# Substitutions in an antibody Fv directed at a Streptomyces ABC transporter C-terminal domain-containing protein

Target: EERPAAAVSAKDGRAAKKELQKIERRLDKIAGRETTLHQQIADNATDFEKVAKLDAELRELGGERDELEMRWLELAEDA

Starting Fv: VH: EVQLVESGGSVVQPGRALRLSCAASGITISGDSMYWVRQAPGKGLEWLGYISSAGSYTYYADSVKGRFTISRDNSKNTLYLQMNSLRIEDTAVYYCAKPGGYTIRARFAMDVWGQGTTVTVSS VL: QSVLTQPRSVSGSPGQSVTISCTGTSSDVGRYNFFSWYQQHPGKAPKFMIYDVSKRASGVPDRFSGSKSGNTASLIISGLQAEDEADYYCSSLASPSRYVFGGGTQLTVL

Structure prediction before any mutation:
Amino acid sequence: EERPAAAVSAKDGRAAKKELQKIERRLDKIAGRETTLHQQIADNATDFEKVAKLDAELRELGGERDELEMRWLELAEDA
Amino acid sequence: EVQLVESGGSVVQPGRALRLSCAASGITISGDSMYWVRQAPGKGLEWLGYISSAGSYTYYADSVKGRFTISRDNSKNTLYLQMNSLRIEDTAVYYCAKPGGYTIRARFAMDVWGQGTTVTVSS
Amino acid sequence: QSVLTQPRSVSGSPGQSVTISCTGTSSDVGRYNFFSWYQQHPGKAPKFMIYDVSKRASGVPDRFSGSKSGNTASLIISGLQAEDEADYYCSSLASPSRYVFGGGTQLTVL
Repeated sequence: EERPAAAVSAKDGRAAKKELQKIERRLDKIAGRETTLHQQIADNATDFEKVAKLDAELRELGGERDELEMRWLELAEDA
Repeated sequence: EVQLVESGGSVVQPGRALRLSCAASGITISGDSMYWVRQAPGKGLEWLGYISSAGSYTYYADSVKGRFTISRDNSKNTLYLQMNSLRIEDTAVYYCAKPGGYTIRARFAMDVWGQGTTVTVSS
Repeated sequence: QSVLTQPRSVSGSPGQSVTISCTGTSSDVGRYNFFSWYQQHPGKAPKFMIYDVSKRASGVPDRFSGSKSGNTASLIISGLQAEDEADYYCSSLASPSRYVFGGGTQLTVL
């Protein structure tokens, strides 16, 4: 089991750079959505059910952010 | 006005535990990774650890791994450092810090720092 | 011991330029171009100055600049002023799970 294949899939600098840029774009979209959600929570602070729904979306986005940031670090480390 | 304020530092004996808090005001920290850094008297800065924005990942310096735990409560806009089995060499000013900007390269730098809270471990 | 080596002290006269070096002793230095620089006056928290090797933090004068060559990051301070007298720390991301600070450099303005 010579695993240059794993290194080969990560060693394509063009492919890695594209993936890093894709992650960066998604992180930007998440940040924008989080800003909107925080404003909506502030605007609707007494509507318990709406706030709970907005909060759930924030938690989901936070989890996605964590995974994307870690994936970014892994890809950048291989360069 | 953006502020991070650490609290909980005190004088304790070796072997004891302390919990530090880092309260954020003027900003929401739920979207940011957070850091703890300490500085022993007359010494340089020592990175202690990291917690990701949702808390999915935590990492620690070897000097504190297994004794310190970083946690966060995003609903309270607060970061915590639980310090167990304290040693004399843990005596330091403890800072929390957050990254600047939204580019990924800036998110691994420590832009905003608290004023620090002092922990003294002595017998 | 830190994997980032800085000189213990440097000095310069007002109006001159100084360079503070930060040299990695492992292959991890410079991988991410995440070299950052922090200024610390006595009794104060560190102040964020430079990130990503050469980008200035908001409000930092352009007489502070950063660069990197090989395993060495440099903080260049031109037009030295008395207020620049402080300790300076470099940092870098040594792996996805580990940040490191250099040992610090005391800058004296004579």

The site was helical and combined acidic residues (E24, E34, D66, E67, E69, E77) with R65, H38 and the hydrophobic L27, M70, W72 and L73. All structures and binding changes described here were computed, not measured.

Antibody residues carry VH or VL and are numbered sequentially along each chain; unprefixed residues belong to the target. Each variant was compared with the template, the best design so far, which changed only where stated.

## 1. VH A54→K and VH I104→V

VH A54 in CDR-H2 lay against G62 and hydrogen-bonded to D66 through its backbone, while VH I104 in CDR-H3 contacted E24, L27, E69 and W72. The variant was predicted to bind more weakly. It could not be placed reliably, so the cause remained open.

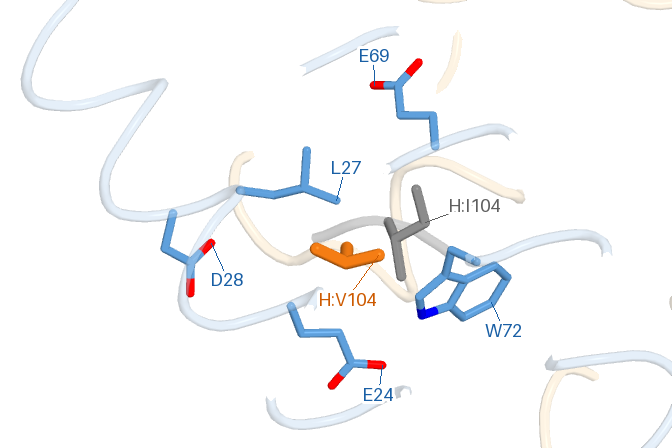
VH I104→V near E24, L27, E69 and W72, with the old side chain gray, the new one orange and target residues blue. Here and below, any dashes link polar atoms that lie close in one sampled model; the text goes by what most predictions agree on, which may be fewer bonds.

## 2. VH A54→S and VL Y32→I

VH A54 bordered G62 and D66; VL Y32 in CDR-L1 contacted A76 and hydrogen-bonded to E77. Predicted affinity was lower. The modelled complex was too uncertain to interpret, although isoleucine could not have supplied tyrosine's side-chain hydrogen bond.

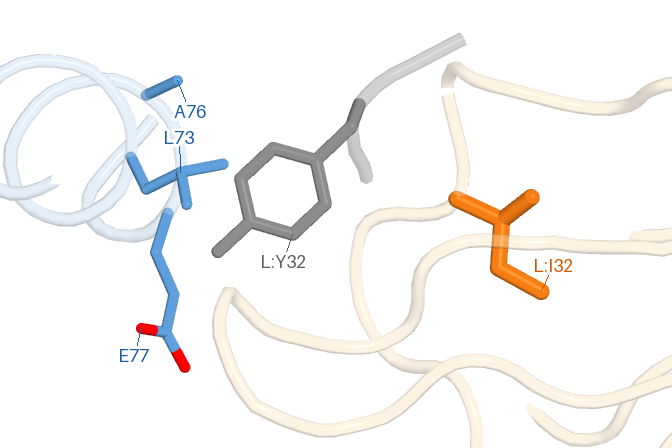
VL Y32→I near L73, A76 and E77, with the variant laid onto the earlier pose.

## 3. VH T28→H and VH Y50→F

VH T28 in CDR-H1 only grazed H38, as VH Y50 in CDR-H2 did E69. The pair was predicted to be helpful and entered the template. VH H28 rested against H38 and VH F50 against M70, which VH Y59 released. Either closer fit may have contributed.

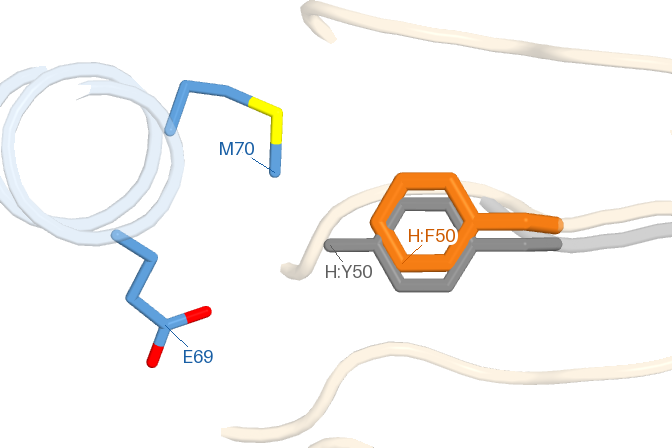
VH Y50→F beside E69 and M70.

## 4. VH S56→N and VL R31→T

VH S56 in CDR-H2 hydrogen-bonded to D66 through both backbone and side chain, and VL R31 in CDR-L1 formed a salt bridge with E77. The variant was predicted to bind more tightly and became the template.

VH N56 kept the backbone bond but not the side-chain one, and VL T31 hardly reached E77. VH Y59 regained M70 and VL Y32 met A76, while VL F34 and VL L93 left L73. These exchanges did not clearly explain the gain.

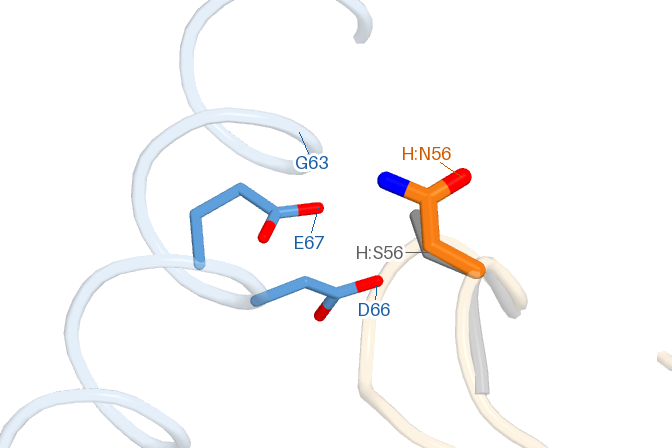
VH S56→N near G63, D66 and E67.

## 5. VH G31→R and VH N56→R

VH G31 in CDR-H1 and VH N56 made backbone hydrogen bonds to R65 and D66, respectively. Predicted affinity fell. VH R31 formed a salt bridge with E34 and VH R56 with E67, but VH R31 also approached the like-charged R65. That repulsion, or lost contacts of VH S30 with H38 and VL Y32 with L73, may have outweighed the bridges.

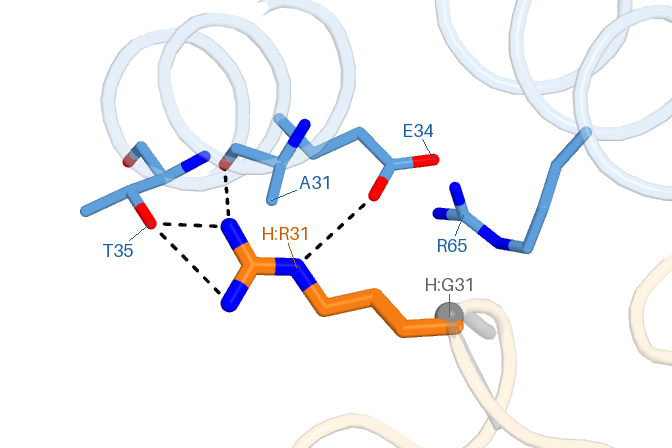
VH G31→R among target residues A31, E34, T35 and R65.

## 6. VH F50→Y and VH N56→R

VH F50 contacted M70, and VH N56 lay against D66. The variant was predicted to bind much more weakly. VH R56 again paired with E67, while VH Y50 only brushed E69 and M70. The restored hydroxyl may have fitted poorly, consistent with variant 3, though the arginine could share the blame.

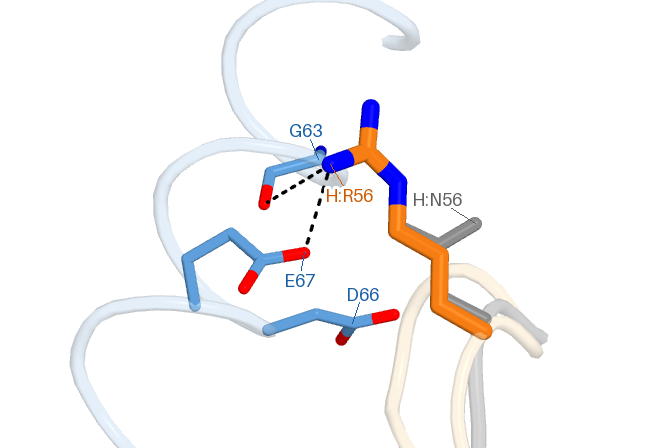
VH N56→R near G63, D66 and E67.

## 7. VH S53→W and VH R107→D

VH S53 in CDR-H2 hydrogen-bonded to D66; VH R107 in CDR-H3 formed a salt bridge with E69, close to R65. The pair was predicted to be very harmful. VH W53 leaned on R65 and retained only the backbone bond to D66. VH D107 faced E69 with the same charge, probably turning attraction into repulsion.

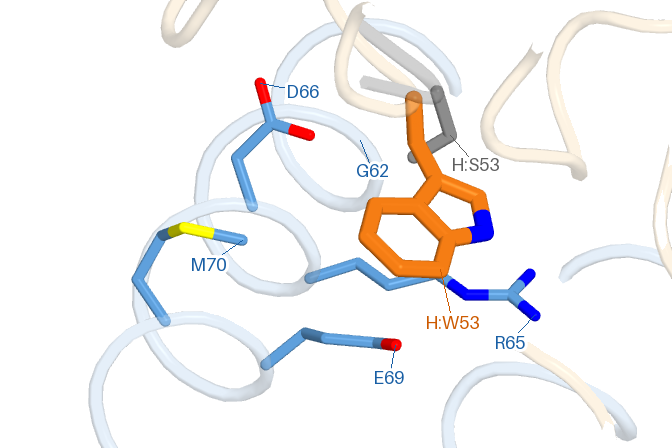
VH S53→W near G62, R65, D66 and E69.

## 8. VH R105→N and VL Y32→S

VH R105 in CDR-H3 skimmed W72, whereas VL Y32 covered L73, A76 and E77 and hydrogen-bonded to the L73 backbone. Weaker binding was predicted. VH N105 settled against W72, but VL S32 held no lasting contact. Removing the broad aromatic ring was the likelier cost.

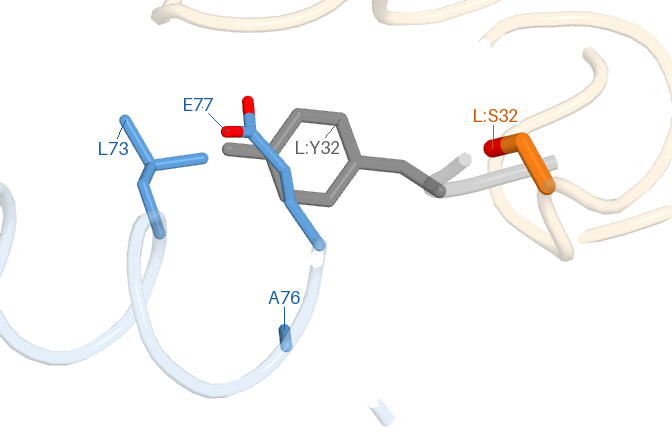
VL Y32→S near L73, A76 and E77.

## 9. VH S52→P and VH I104→K

VH S52 in CDR-H2 hydrogen-bonded to D66, and VH I104 contacted E24, E69 and W72. Predicted affinity was far lower, and no dependable complex emerged. Proline lacks serine's hydrogen-bond donors and lysine brings charge to a nonpolar contact, but both explanations remained speculative.

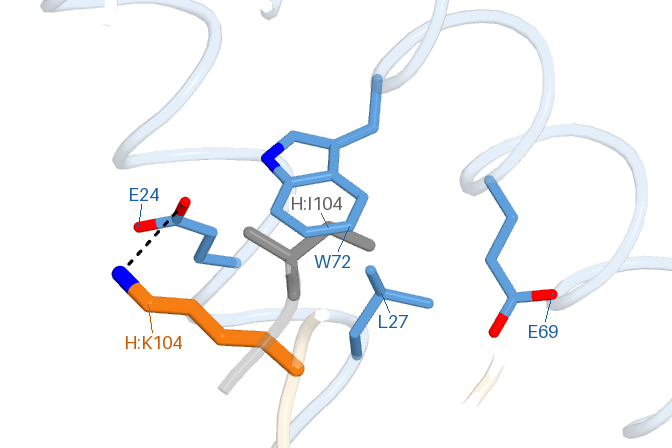
VH I104→K near E24, L27, E69 and W72.

## 10. VH N56→S and VH F108→V

VH N56 adjoined D66, and VH F108 in CDR-H3 sat against W72 and L73. Much weaker binding was predicted. VH S56 recovered its side-chain bond to D66, but VH V108 lost W72 and scarcely reached L73. Valine was probably too small for this hydrophobic patch.

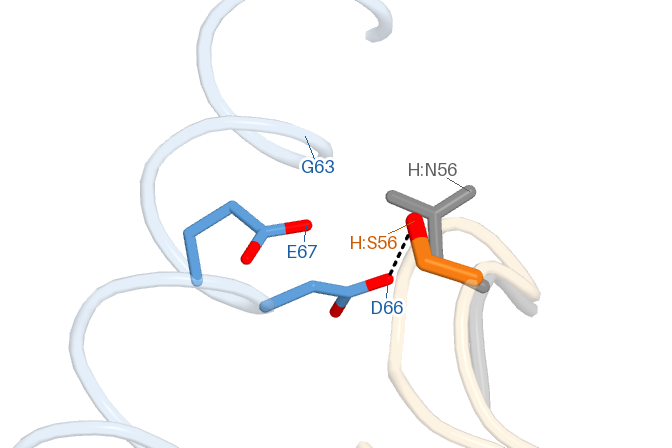
VH N56→S beside G63, D66 and E67.

## 11. VH A54→Y and VH R107→A

VH A54 lay against G62, and VH R107 paired with E69. Predicted affinity dropped sharply, and the Fv shifted on the target. VH Y54 reached E34 and R65, but VH A107 made no stable contact, and VH Y57 lost its hydrogen bond to E67. The missing salt bridge, the added bulk or both may have displaced the antibody.

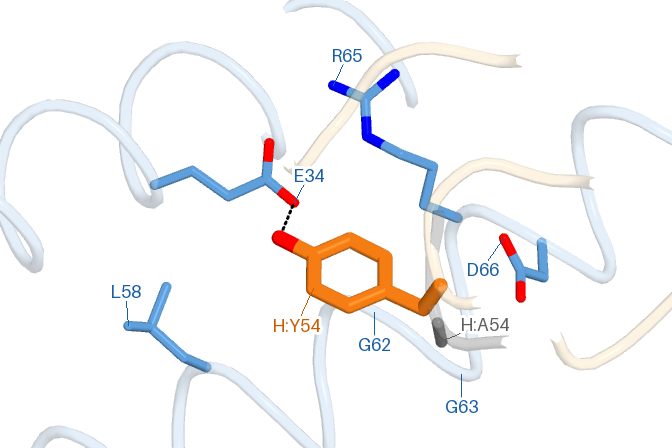
VH A54→Y near E34, G62, R65 and D66.

## 12. VH G31→Y and VL T31→R

VH G31 bonded to R65 through its backbone; VL T31 was marginally in touch with E77. The variant was predicted to bind far more weakly. VH Y31 contacted H38 and L58 instead of R65, and VL R31 did not recover its salt bridge. VL Y32 also lost L73 and A76, suggesting that the larger residues disturbed the fit.

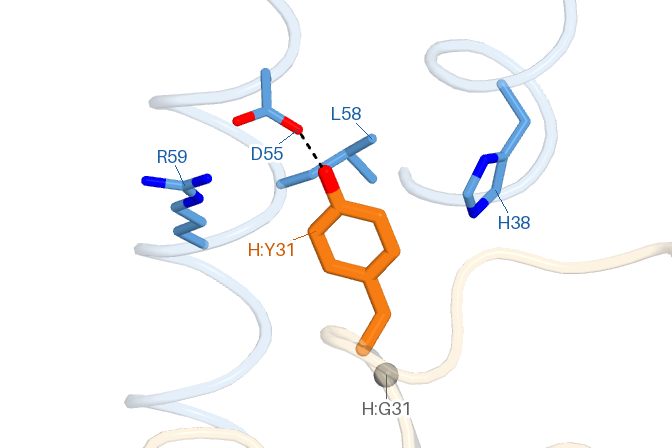
VH G31→Y near H38 and L58, with the old binder laid onto the new pose.

## 13. VH I104→M and VH R105→E

VH I104 contacted E24, E69 and W72, which VH R105 also grazed. The pair was predicted to be harmless, with about equal affinity, and was not adopted. VH M104 kept those contacts and added L27, while VH E105 had no persistent partner. Methionine apparently served as an equivalent hydrophobic side chain.

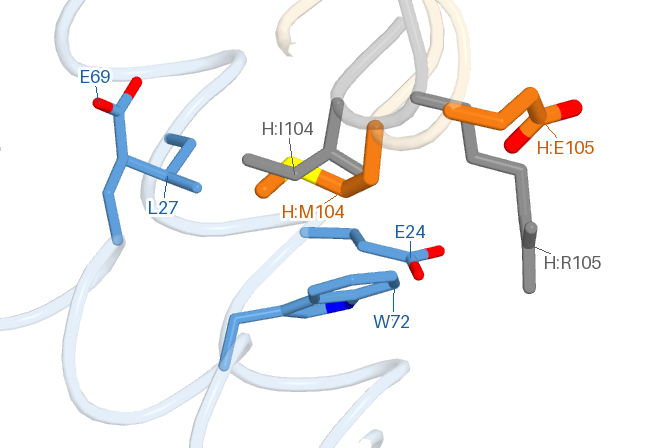
VH I104→M and VH R105→E near E24, L27, E69 and W72.

## 14. VH R105→K and VL F34→Y

VH R105 lightly touched W72, and VL F34 in CDR-L1 rested on it. Predicted affinity was much lower. VH K105 lost contact; VL Y34 kept W72, but VL Y32 withdrew from L73 and A76. Since variant 13 tolerated a charge reversal at VH 105, the added hydroxyl was the likelier cause.

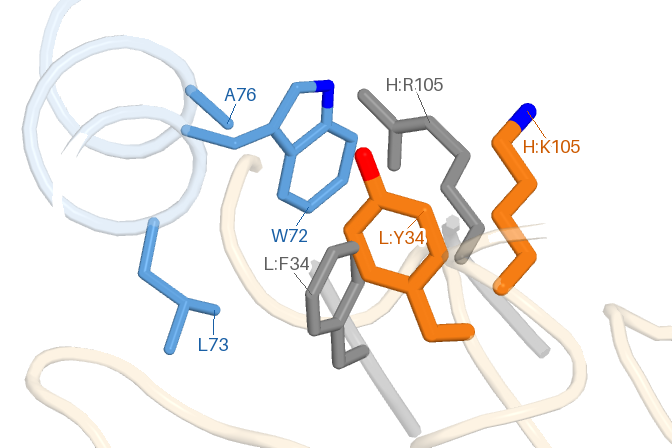
VL F34→Y and VH R105→K near W72, L73 and A76.

## 15. VH F108→L and VL T31→K

VH F108 contacted W72 and L73, and VL T31 sat at the edge of E77. This combination was predicted to be strongly harmful. VH L108 retained both contacts and VL K31 formed no salt bridge, while VL Y32 lost L73. The missing ring may have mattered, as may a long basic residue at VL 31, echoing variant 12.

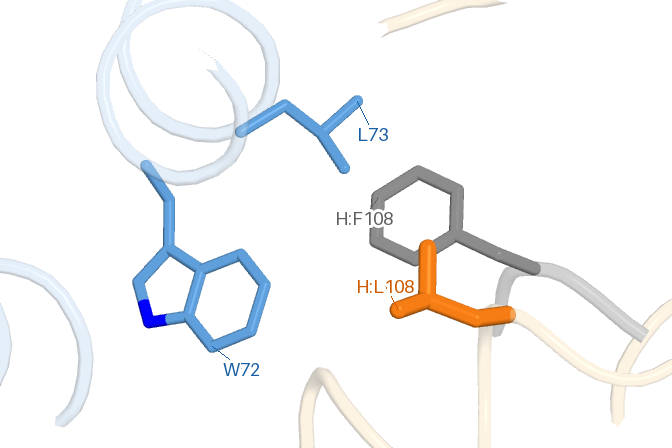
VH F108→L beside W72 and L73.

## 16. VH F50→N and VH S53→D

VH F50 lay against M70, and VH S53 hydrogen-bonded to D66. Tighter binding was predicted, and both substitutions were kept. VH D53 retained the backbone bond to D66, contacted G62 and formed a salt bridge with R65, plausibly outweighing its proximity to E34. VH N50 made no lasting contact, but VL P96 took up M70, and VL Y32 gained a hydrogen bond to E77.

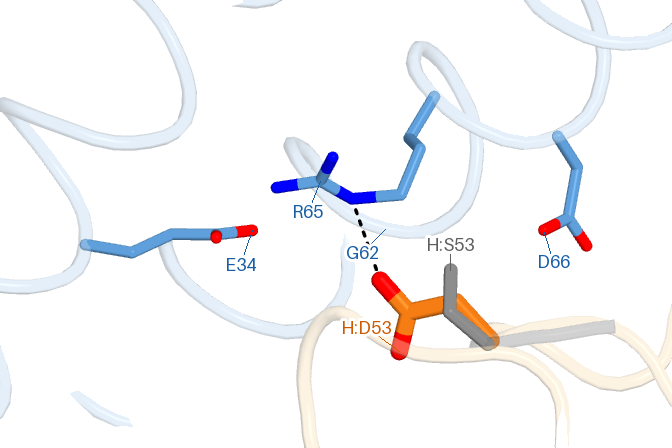
VH S53→D among E34, G62, R65 and D66.

## Final design and target preferences

Variant 16 was the best design, with a confidently modelled interface and far higher predicted affinity than the start. It carried VH T28→H, VH Y50→N, VH S53→D, VH S56→N and VL R31→T.

Final Fv: VH: EVQLVESGGSVVQPGRALRLSCAASGIHISGDSMYWVRQAPGKGLEWLGNISDAGNYTYYADSVKGRFTISRDNSKNTLYLQMNSLRIEDTAVYYCAKPGGYTIRARFAMDVWGQGTTVTVSS VL: QSVLTQPRSVSGSPGQSVTISCTGTSSDVGTYNFFSWYQQHPGKAPKFMIYDVSKRASGVPDRFSGSKSGNTASLIISGLQAEDEADYYCSSLASPSRYVFGGGTQLTVL

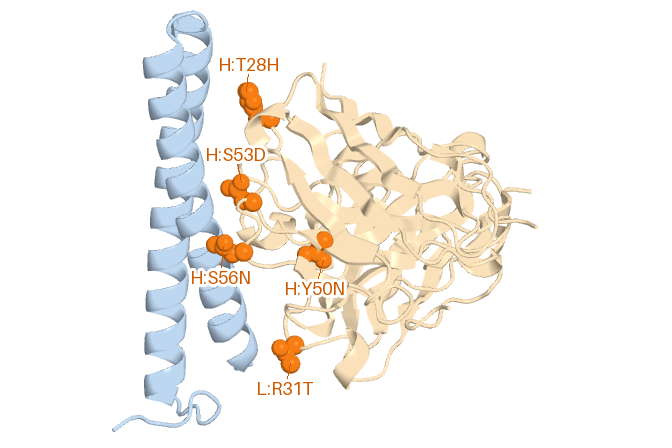
The final complex, with the target pale blue, the binder pale orange and side chains differing from the start as orange spheres.

Because substitutions came in pairs, individual preferences were inferred. The predictions favored small or polar residues at VH 52–56 bonding to D66, largely through the backbone, with VH Y57 alongside E67 and M70. They favored aspartate at VH 53 for R65, arginine at VH 107 for E69, histidine at VH 28 for H38 and glycine at VH 31.

Around W72 and L73, the predictions favored isoleucine or methionine at VH 104, phenylalanine at VH 108 and VL 34, and tyrosine at VL 32. They disfavored shrinking these aromatics, replacing VH A54, tyrosine at VH 50 or VL 34, and long basic residues at VH 31, VH 56 or VL 31. Although the site was acidic, no variant that added positive charge improved predicted binding.